Client: The target is a PIN domain-containing protein from Streptosporangiales, possibly just one domain of it: MARARSKLSAGTIVLDSEGLSRWCAADQRVTAIMREAQSNDFRVVVSAVTPIEAFDARVKSDRLRWHLPRLRVEPVTEEVSLRALELLRASGLHGHKYAIDAIVAATALHSVRPVIVLTSDEDDMRKLCGKAVRLVGV

The starting nanobody is: QVQLQESGGGLVEAGGSLRLSCLGSGLVSSLVKTGWFRQAPGKEREFVASISRLIGYTNYADSVKGRFTISRDNAKNTVYLQMSSLKPEDTAVYYCAGYYDKDPDVWGQGTQVTVSS

Modelled complex:
Amino acid sequence: MARARSKLSAGTIVLDSEGLSRWCAADQRVTAIMREAQSNDFRVVVSAVTPIEAFDARVKSDRLRWHLPRLRVEPVTEEVSLRALELLRASGLHGHKYAIDAIVAATALHSVRPVIVLTSDEDDMRKLCGKAVRLVGV
Amino acid sequence: QVQLQESGGGLVEAGGSLRLSCLGSGLVSSLVKTGWFRQAPGKEREFVASISRLIGYTNYADSVKGRFTISRDNAKNTVYLQMSSLKPEDTAVYYCAGYYDKDPDVWGQGTQVTVSS
């Protein structure tokens, strides 16, 4: 059996909706971070809900379509959903406002470490993730 | 175009510690990571440690894991190598290297570290 060489990723970089949107818009800072991630063999991950949250009908979908094959879209499984519920309970945040952030946090906490989350809201993401991940503001 | 300048080398007794500094100037934002290499007389230059510029991801050669720590201060454009539990085998010229991608592209002049027994 020809096993593909087991290349453990060096870690995981997770984008929330703002991180993904800025990457699609070629934001200089996000582009530099993503270039660095590639150079270090980091796996690029989004939750399956993130492209939905990042959608803007005023923006051509060609940019999102170009980027999606270059990243791992993680399903929101029952396991991830239940972990997101635990994170909301532990942090005292309400699901009607923070459900998607909690799903992103759960996705990050289930990813291969070290994990970095690109987020526009470091405070809320910190409440959900604790110190288990590194947060980078976008 | 980036220039790198090492400092902090010197003579130290076995078991001692040193901290090397690598100051970057010019377009340092073009680097994705900075690393340290060393070359002992008669040997090939070997990788020691690296740190990515924005993410802060670190790598170490097996021979230095647990003894050396790489860090960065982006406000000062400086990368540090804290060396502890030094051995005579660590004696070498230490070079700072900058990466535009996966391979080192930019080199400093080197700083001598000598570990006496």
């Amino acid at each position: 059996m020809a096993r593909a060489r087991s290349k453990l990723s060096a870690g995981t970089i997770v984008l929330d909706s703002e991180g993904l949107s800025r990457w699609c818009a070629a934001d200089q800072r996000v582009t530099a971070i993503m270039r660095e991630a590639q150079s270090n063999d980091f796996r690029v991950v989004v939750s399956a809900v993130t492209p939905i949250e990042a959608f803007d009908a005023r923006v051509k979908s060609d940019r999102l379509r170009w980027h999606l094959p270059r990243l791992r879209v993680e399903p929101v499984t029952e396991e991830v959903s239940l972990r997101a519920l635990e994170l909301l309970r532990a942090s005292g945040l309400h699901g009607h406002k923070y459900a998607i952030d909690a799903i992103v946090a759960a996705t990050a906490l289930h990813s291969v470490r070290p994990v970095i989350v690109l987020t526009s809201d470091e405070d809320d993401m910190r409440k959900l993730c604790g110190k288990a991940v590194r947060l980078v503001g976008v | 175009q980036v220039q790198l300048q090492e400092s902090g080398g010197g003579l130290v007794e076995a078991g001692g510690s040193l901290r090397l500094s690598c100051l970057g100037s010019g377009l340092v934002s073009s680097l994705v990571k900075t690393g340290w290499f060393r070359q002992a007389p008669g040997k090939e230059r070997e990788f020691v440690a690296s740190i990515s510029r924005l993410i802060g991801y670190t790598n170490y050669a097996d021979s230095v894991k647990g003894r050396f720590t790489i860090s960065r201060d982006n406000a000062k454009n400086t990368v540090y190598l804290q060396m502890s539990s030094l051995k005579p085998e660590d004696t070498a010229v230490y070079y700072c290297a900058g990466y535009y991608d996966k391979d080192p592209d930019v080199w400093g002049q080197g700083t001598q570290v000598t570990v006496s027994s």

Where does it sit?

Consultant: Mainly on a helical stretch of the target from R29 to N40, plus loop residues such as D41, F42 and P114 and strand residues such as I116 and R134. Numbering runs sequentially along each chain, without an antibody scheme. Every structure and outcome here is computed, and none is confirmed by experiment.

Client: The first round is Y57T, in CDR2. What happens?

Consultant: It is predicted to weaken binding sharply. The binder's Y57 rests against target A10, N40, F42 and P114, and with threonine no reliable pose emerges. The short side chain probably cannot cover the same patch.

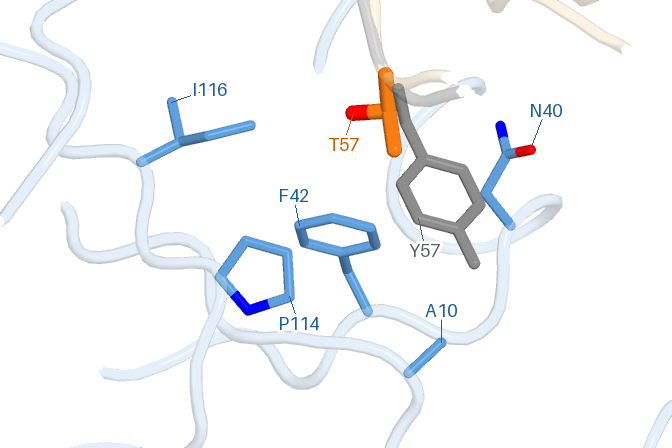
Y57T near target A10, N40, F42 and P114, with the old side chain gray, the new one orange and target residues blue. These views use one predicted model apiece and draw its polar contacts as dashes; the text counts only contacts that most of the models share.

Client: What about R53K, also in CDR2?

Consultant: Computed binding goes down. Either residue hydrogen-bonds to target E36 through the backbone, and the charge is unchanged. Elsewhere, hydrogen bonds from binder S30 to target R35 and binder D101 to target S39 disappear. The effect may be indirect, since the local contact doesn't explain it.

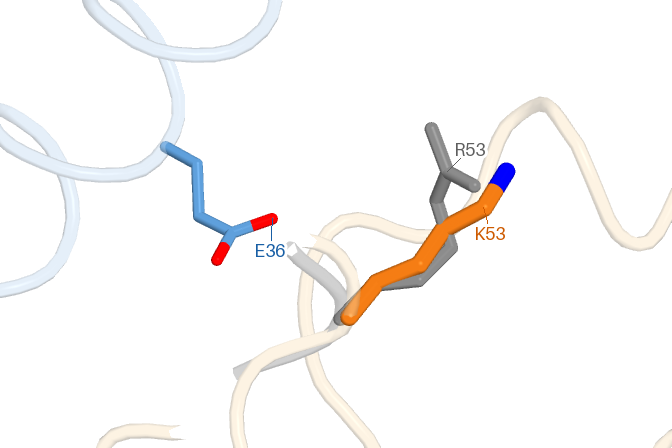
R53K beside target E36.

Client: And V32P, in CDR1?

Consultant: Predicted binding is about the same, so the starting design remains the current lead. Valine lies against target R35, E36 and S39, whereas proline only grazes E36. Binder S30, Y100 and D101 also lose their hydrogen bonds to the target, which suggests these contacts are not all essential.

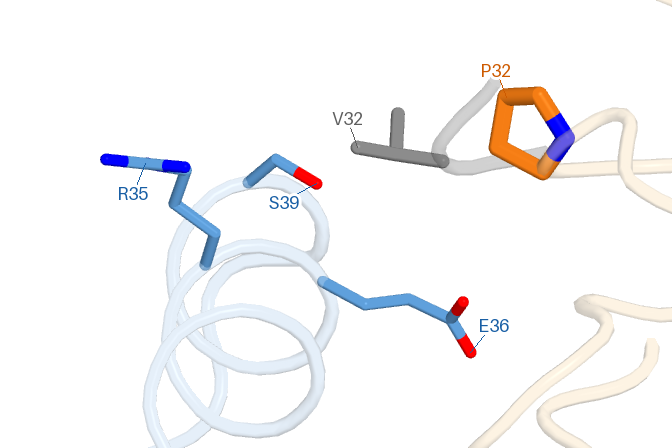
V32P with target R35, E36 and S39.

Client: How does S52A fare in CDR2?

Consultant: The modelled interface is essentially as good as before, and serine stays. Alanine still touches target E36 but lacks the hydroxyl that hydrogen-bonds to it. Binder S30 loses its bond to target R35, and binder I55 its contact with target A37. Small size may matter more here than the hydroxyl.

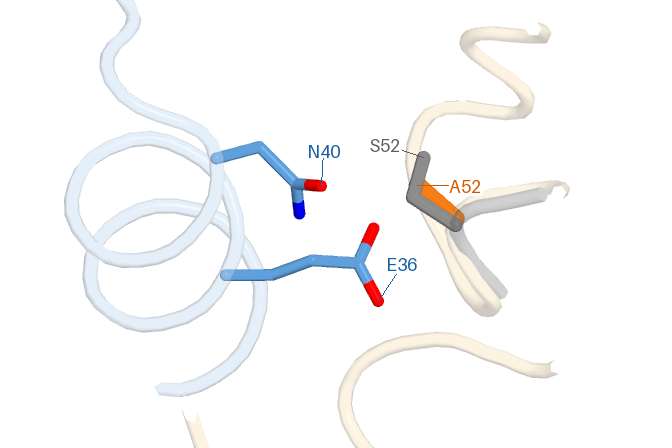
S52A with target E36 and N40.

Client: What if K33H in CDR1 comes with S52Y?

Consultant: K33H/S52Y is predicted to bind far worse. Originally binder K33 touches target N40 and binder S52 bonds to target E36, but the variant has no dependable pose. Two rigid rings may crowd the helix, though their effects can't be separated.

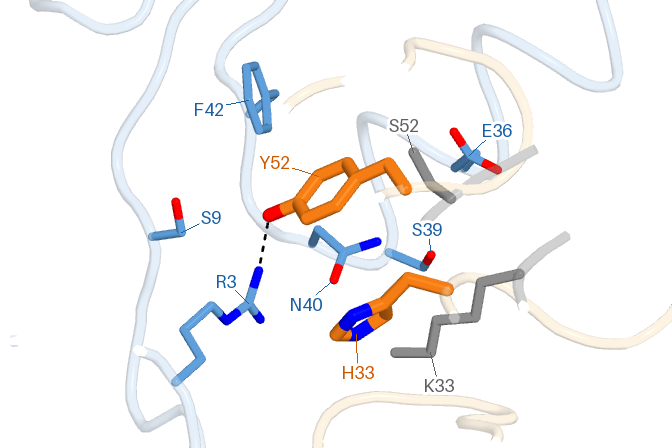
K33H/S52Y near target E36, S39, N40 and F42.

Client: And S52D/D101N, across CDR2 and CDR3?

Consultant: That pair is expected to reduce affinity greatly. The binder's S52 and D101 hydrogen-bond to target E36 and S39 respectively, and the variant finds no convincing placement. An aspartate beside E36 could repel it, but D101N may contribute too.

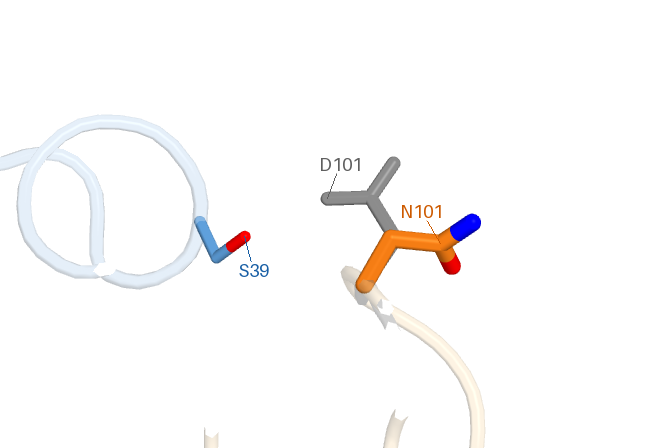
D101N near target S39, with the variant laid onto the earlier design's pose.

Client: What does D101W do on its own?

Consultant: It is predicted to strengthen binding, and it joins the current lead. Aspartate offers a hydrogen bond to target S39, while tryptophan spreads across R35, Q38 and S39. Polar residues like arginine and glutamine have hydrocarbon stems that a broad ring can cover. That plausibly outweighs the loss of the S39 bond and of the contacts binder S30 and V32 make with R35.

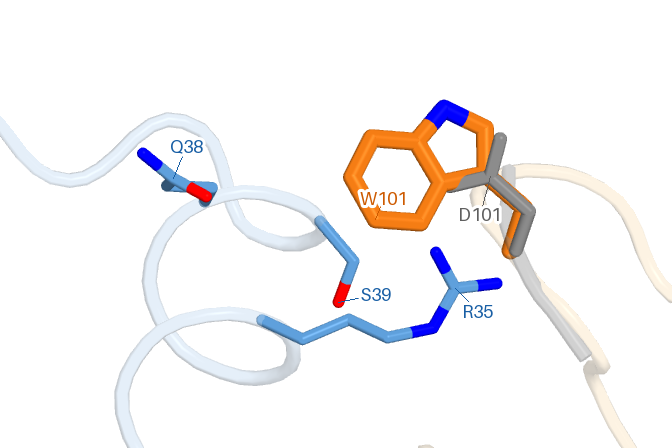
D101W with target R35, Q38 and S39.

Client: Building on that, what about K33N/I55M, in CDR1 and CDR2?

Consultant: The modelled interface improves, and both substitutions are carried forward. In the D101W design binder K33 hydrogen-bonds to target N40, and asparagine does so with a shorter, neutral side chain. Binder M55 keeps the backbone bonds to target E36 and R134 and the packing against E36, A37 and I116, while trading target I33 for F42. Flexible methionine may fit this largely hydrophobic patch better, but neither substitution can take the credit alone.

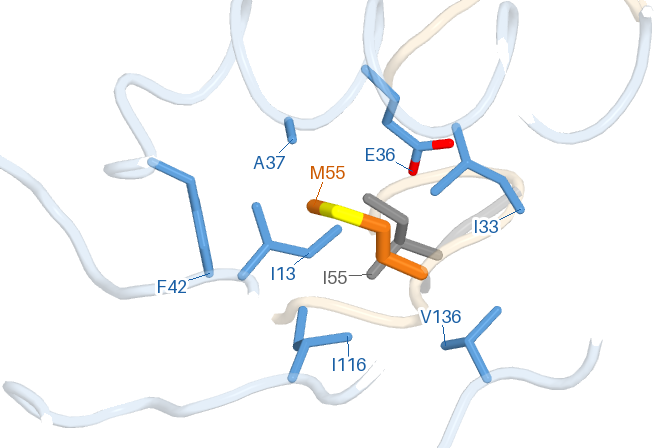
I55M among target I33, E36, A37, F42 and I116.

Client: How does S52L compare with that design?

Consultant: It is predicted to bind worse. Leucine gives up serine's contacts with target E36 and leans on N40, and the pose shifts. Binder L54 and M55 gain some packing, but binder N33 and Y57 both lose their hold on N40. Since alanine is tolerated, bulk is a likelier cause than the missing hydroxyl.

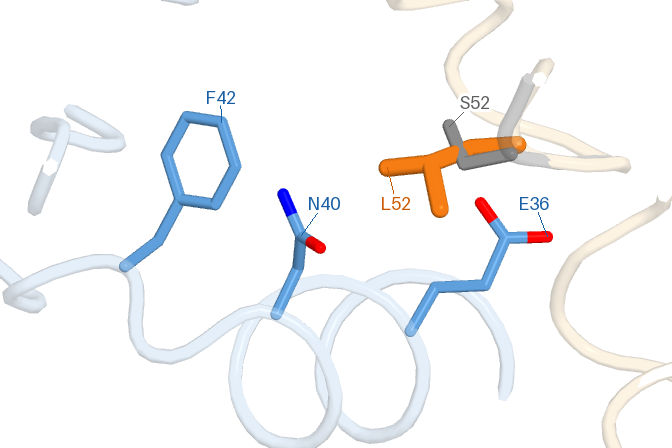
S52L with target E36, N40 and F42.

Client: What is the outcome for N33I?

Consultant: Computed binding drops steeply. The binder's new isoleucine still touches target N40, but its side chain cannot form asparagine's hydrogen bond. A branched, nonpolar group seems a poor partner for that amide.

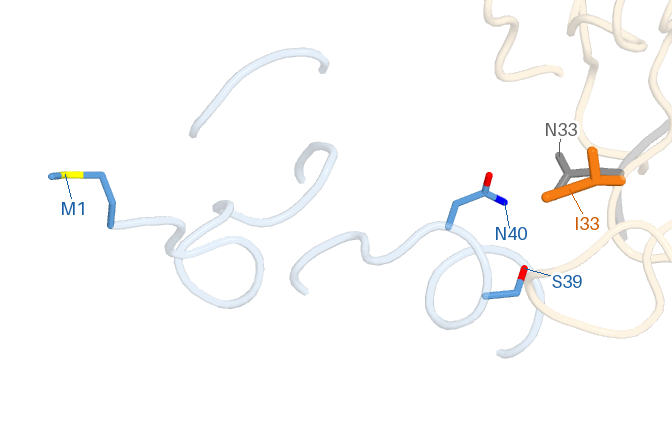
N33I near target S39 and N40.

Client: And S30V, in CDR1?

Consultant: No real change in affinity is expected, so serine is kept. By this stage binder S30 only brushes target R35, and valine does the same. The position appears peripheral.

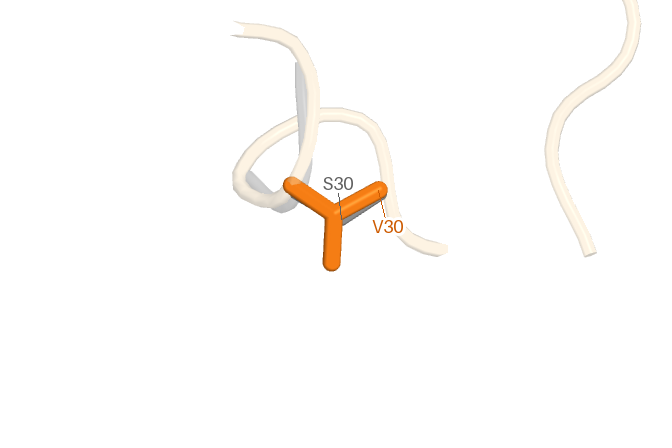
S30V, with no target residue close enough to be drawn.

Client: What about L54R/Y57V, both in CDR2?

Consultant: Predicted binding holds about level, and the pair isn't adopted. Binder R54 keeps leucine's packing against target A32 and I33 and its backbone bond to E36, adding packing and a salt bridge with E36. Binder V57 touches target F42 and I116, where tyrosine covers N40, F42 and P114. The pose shifts, with binder M55 exchanging F42 for N40. The salt bridge may offset the missing ring, though neither substitution is tested alone.

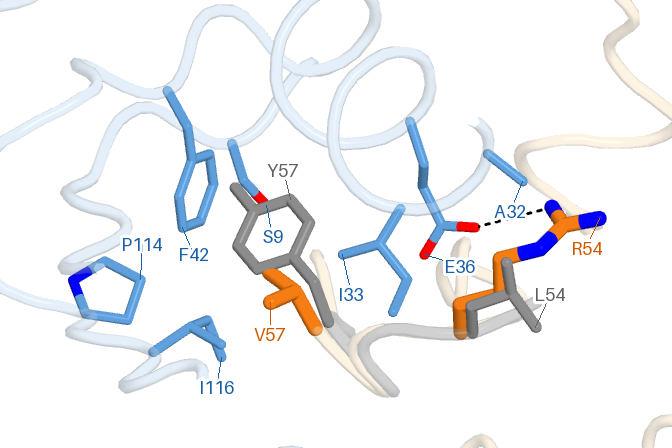
L54R/Y57V with target A32, I33, E36, F42, P114 and I116.

Client: How does L54P do?

Consultant: The modelled interface deteriorates badly. Proline still lies against target A32 and I33 and also touches E36, but it has no backbone NH, and the hydrogen bond to E36 is gone. In the shifted pose, binder G56 bonds to E36 and M55 reaches target I33, but M55 leaves target A37 and F42, and binder Y57 leaves N40. Leucine and arginine both keep the backbone bond, so it probably helps seat the loop.

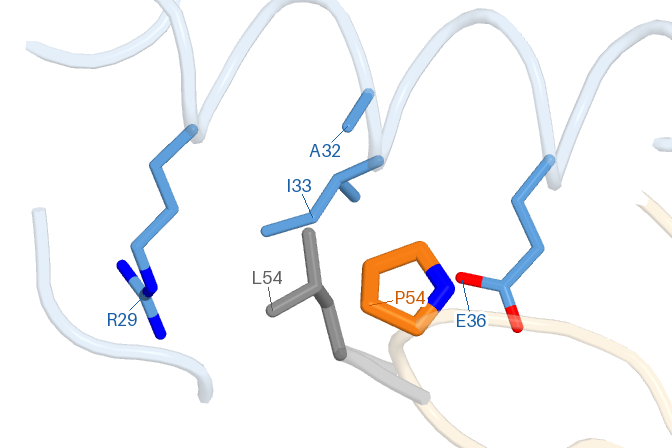
L54P with target R29, A32, I33 and E36.

Client: What does Y99W bring in CDR3?

Consultant: Computed binding hardly moves, and tyrosine stays. Neither ring makes a consistent contact with the target, and the only gain is binder L54 touching target E36. Extra aromatic surface seems to offer little without something to cover.

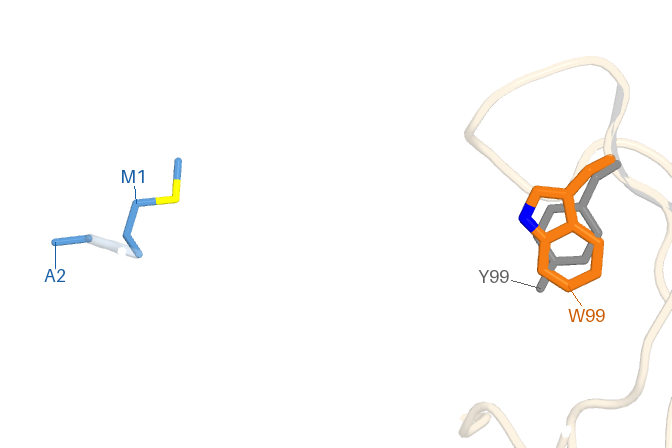
Y99W with target M1 and A2.

Client: And N33Y?

Consultant: It is expected to reduce affinity substantially. Tyrosine keeps a hydrogen bond to target N40, packs against it, and adds bonds to its backbone and to S39. However, the pose shifts, and binder M55 loses target F42 while L54 gains E36. The rigid ring may displace the binder enough to outweigh the added bonds.

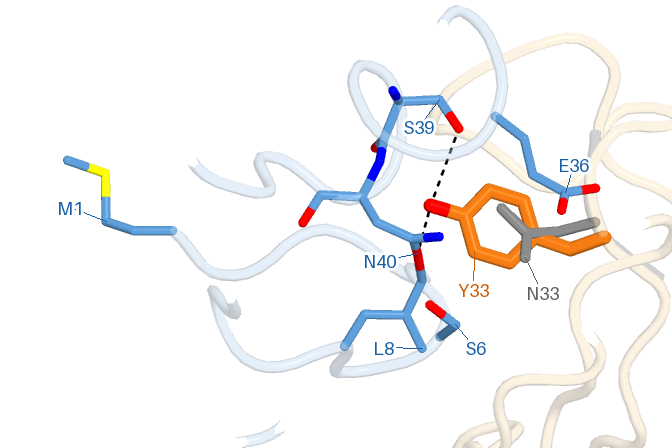
N33Y near target E36, S39 and N40.

Client: What about G56M, in CDR2?

Consultant: Predicted affinity is much the same, so glycine remains. Both residues only skim target E36 and R134, and the added side chain apparently finds nothing to fill.

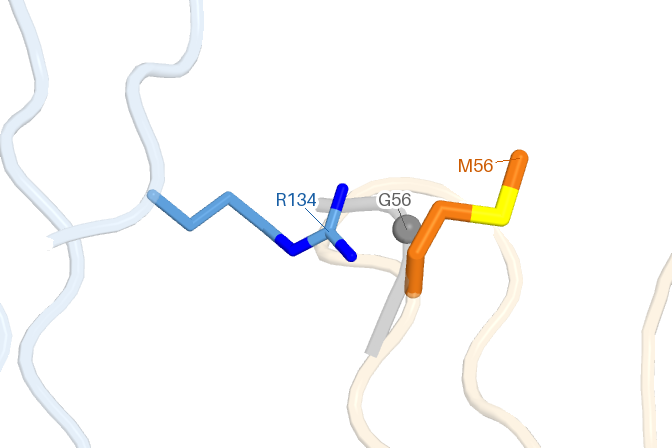
G56M near target R134.

Client: Which design is best overall?

Consultant: The one carrying K33N/I55M/D101W, which is predicted to bind far better than the start and has a confidently modelled interface. Its sequence is: QVQLQESGGGLVEAGGSLRLSCLGSGLVSSLVNTGWFRQAPGKEREFVASISRLMGYTNYADSVKGRFTISRDNAKNTVYLQMSSLKPEDTAVYYCAGYYWKDPDVWGQGTQVTVSS

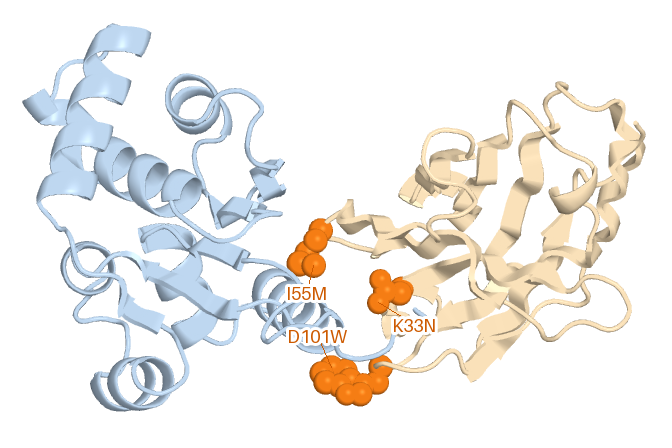
The whole final complex, with the target pale blue, the binder pale orange and side chains that differ from the start as orange spheres.

Client: So what does this target want from a binder?

Consultant: The predictions favor a CDR2 seated on target E36, with backbone hydrogen bonds from binder positions 53 to 55 and a small residue, serine or alanine, at 52. They prefer arginine to lysine at 53. Leucine at 54 and methionine at 55 cover the hydrophobic surface of target A32, I33, A37, F42 and I116. Tyrosine at 57 spans target N40, F42 and P114, and valine is tolerated there in the company of L54R.

On the other loops, they favor a slim polar residue such as asparagine at binder 33, facing target N40, and tryptophan at 101, across target R35, Q38 and S39. Binder Y100 adds a backbone bond to R35 and K102 a salt bridge to target D41, though neither is varied.

They argue against bulk at binder 52, isoleucine or tyrosine at 33, proline at 54 and threonine at 57, while the substitutions tried at 30, 32, 56 and 99 make little difference. An added hydrogen bond appears to be worth little if it moves the binder off the contacts it already has.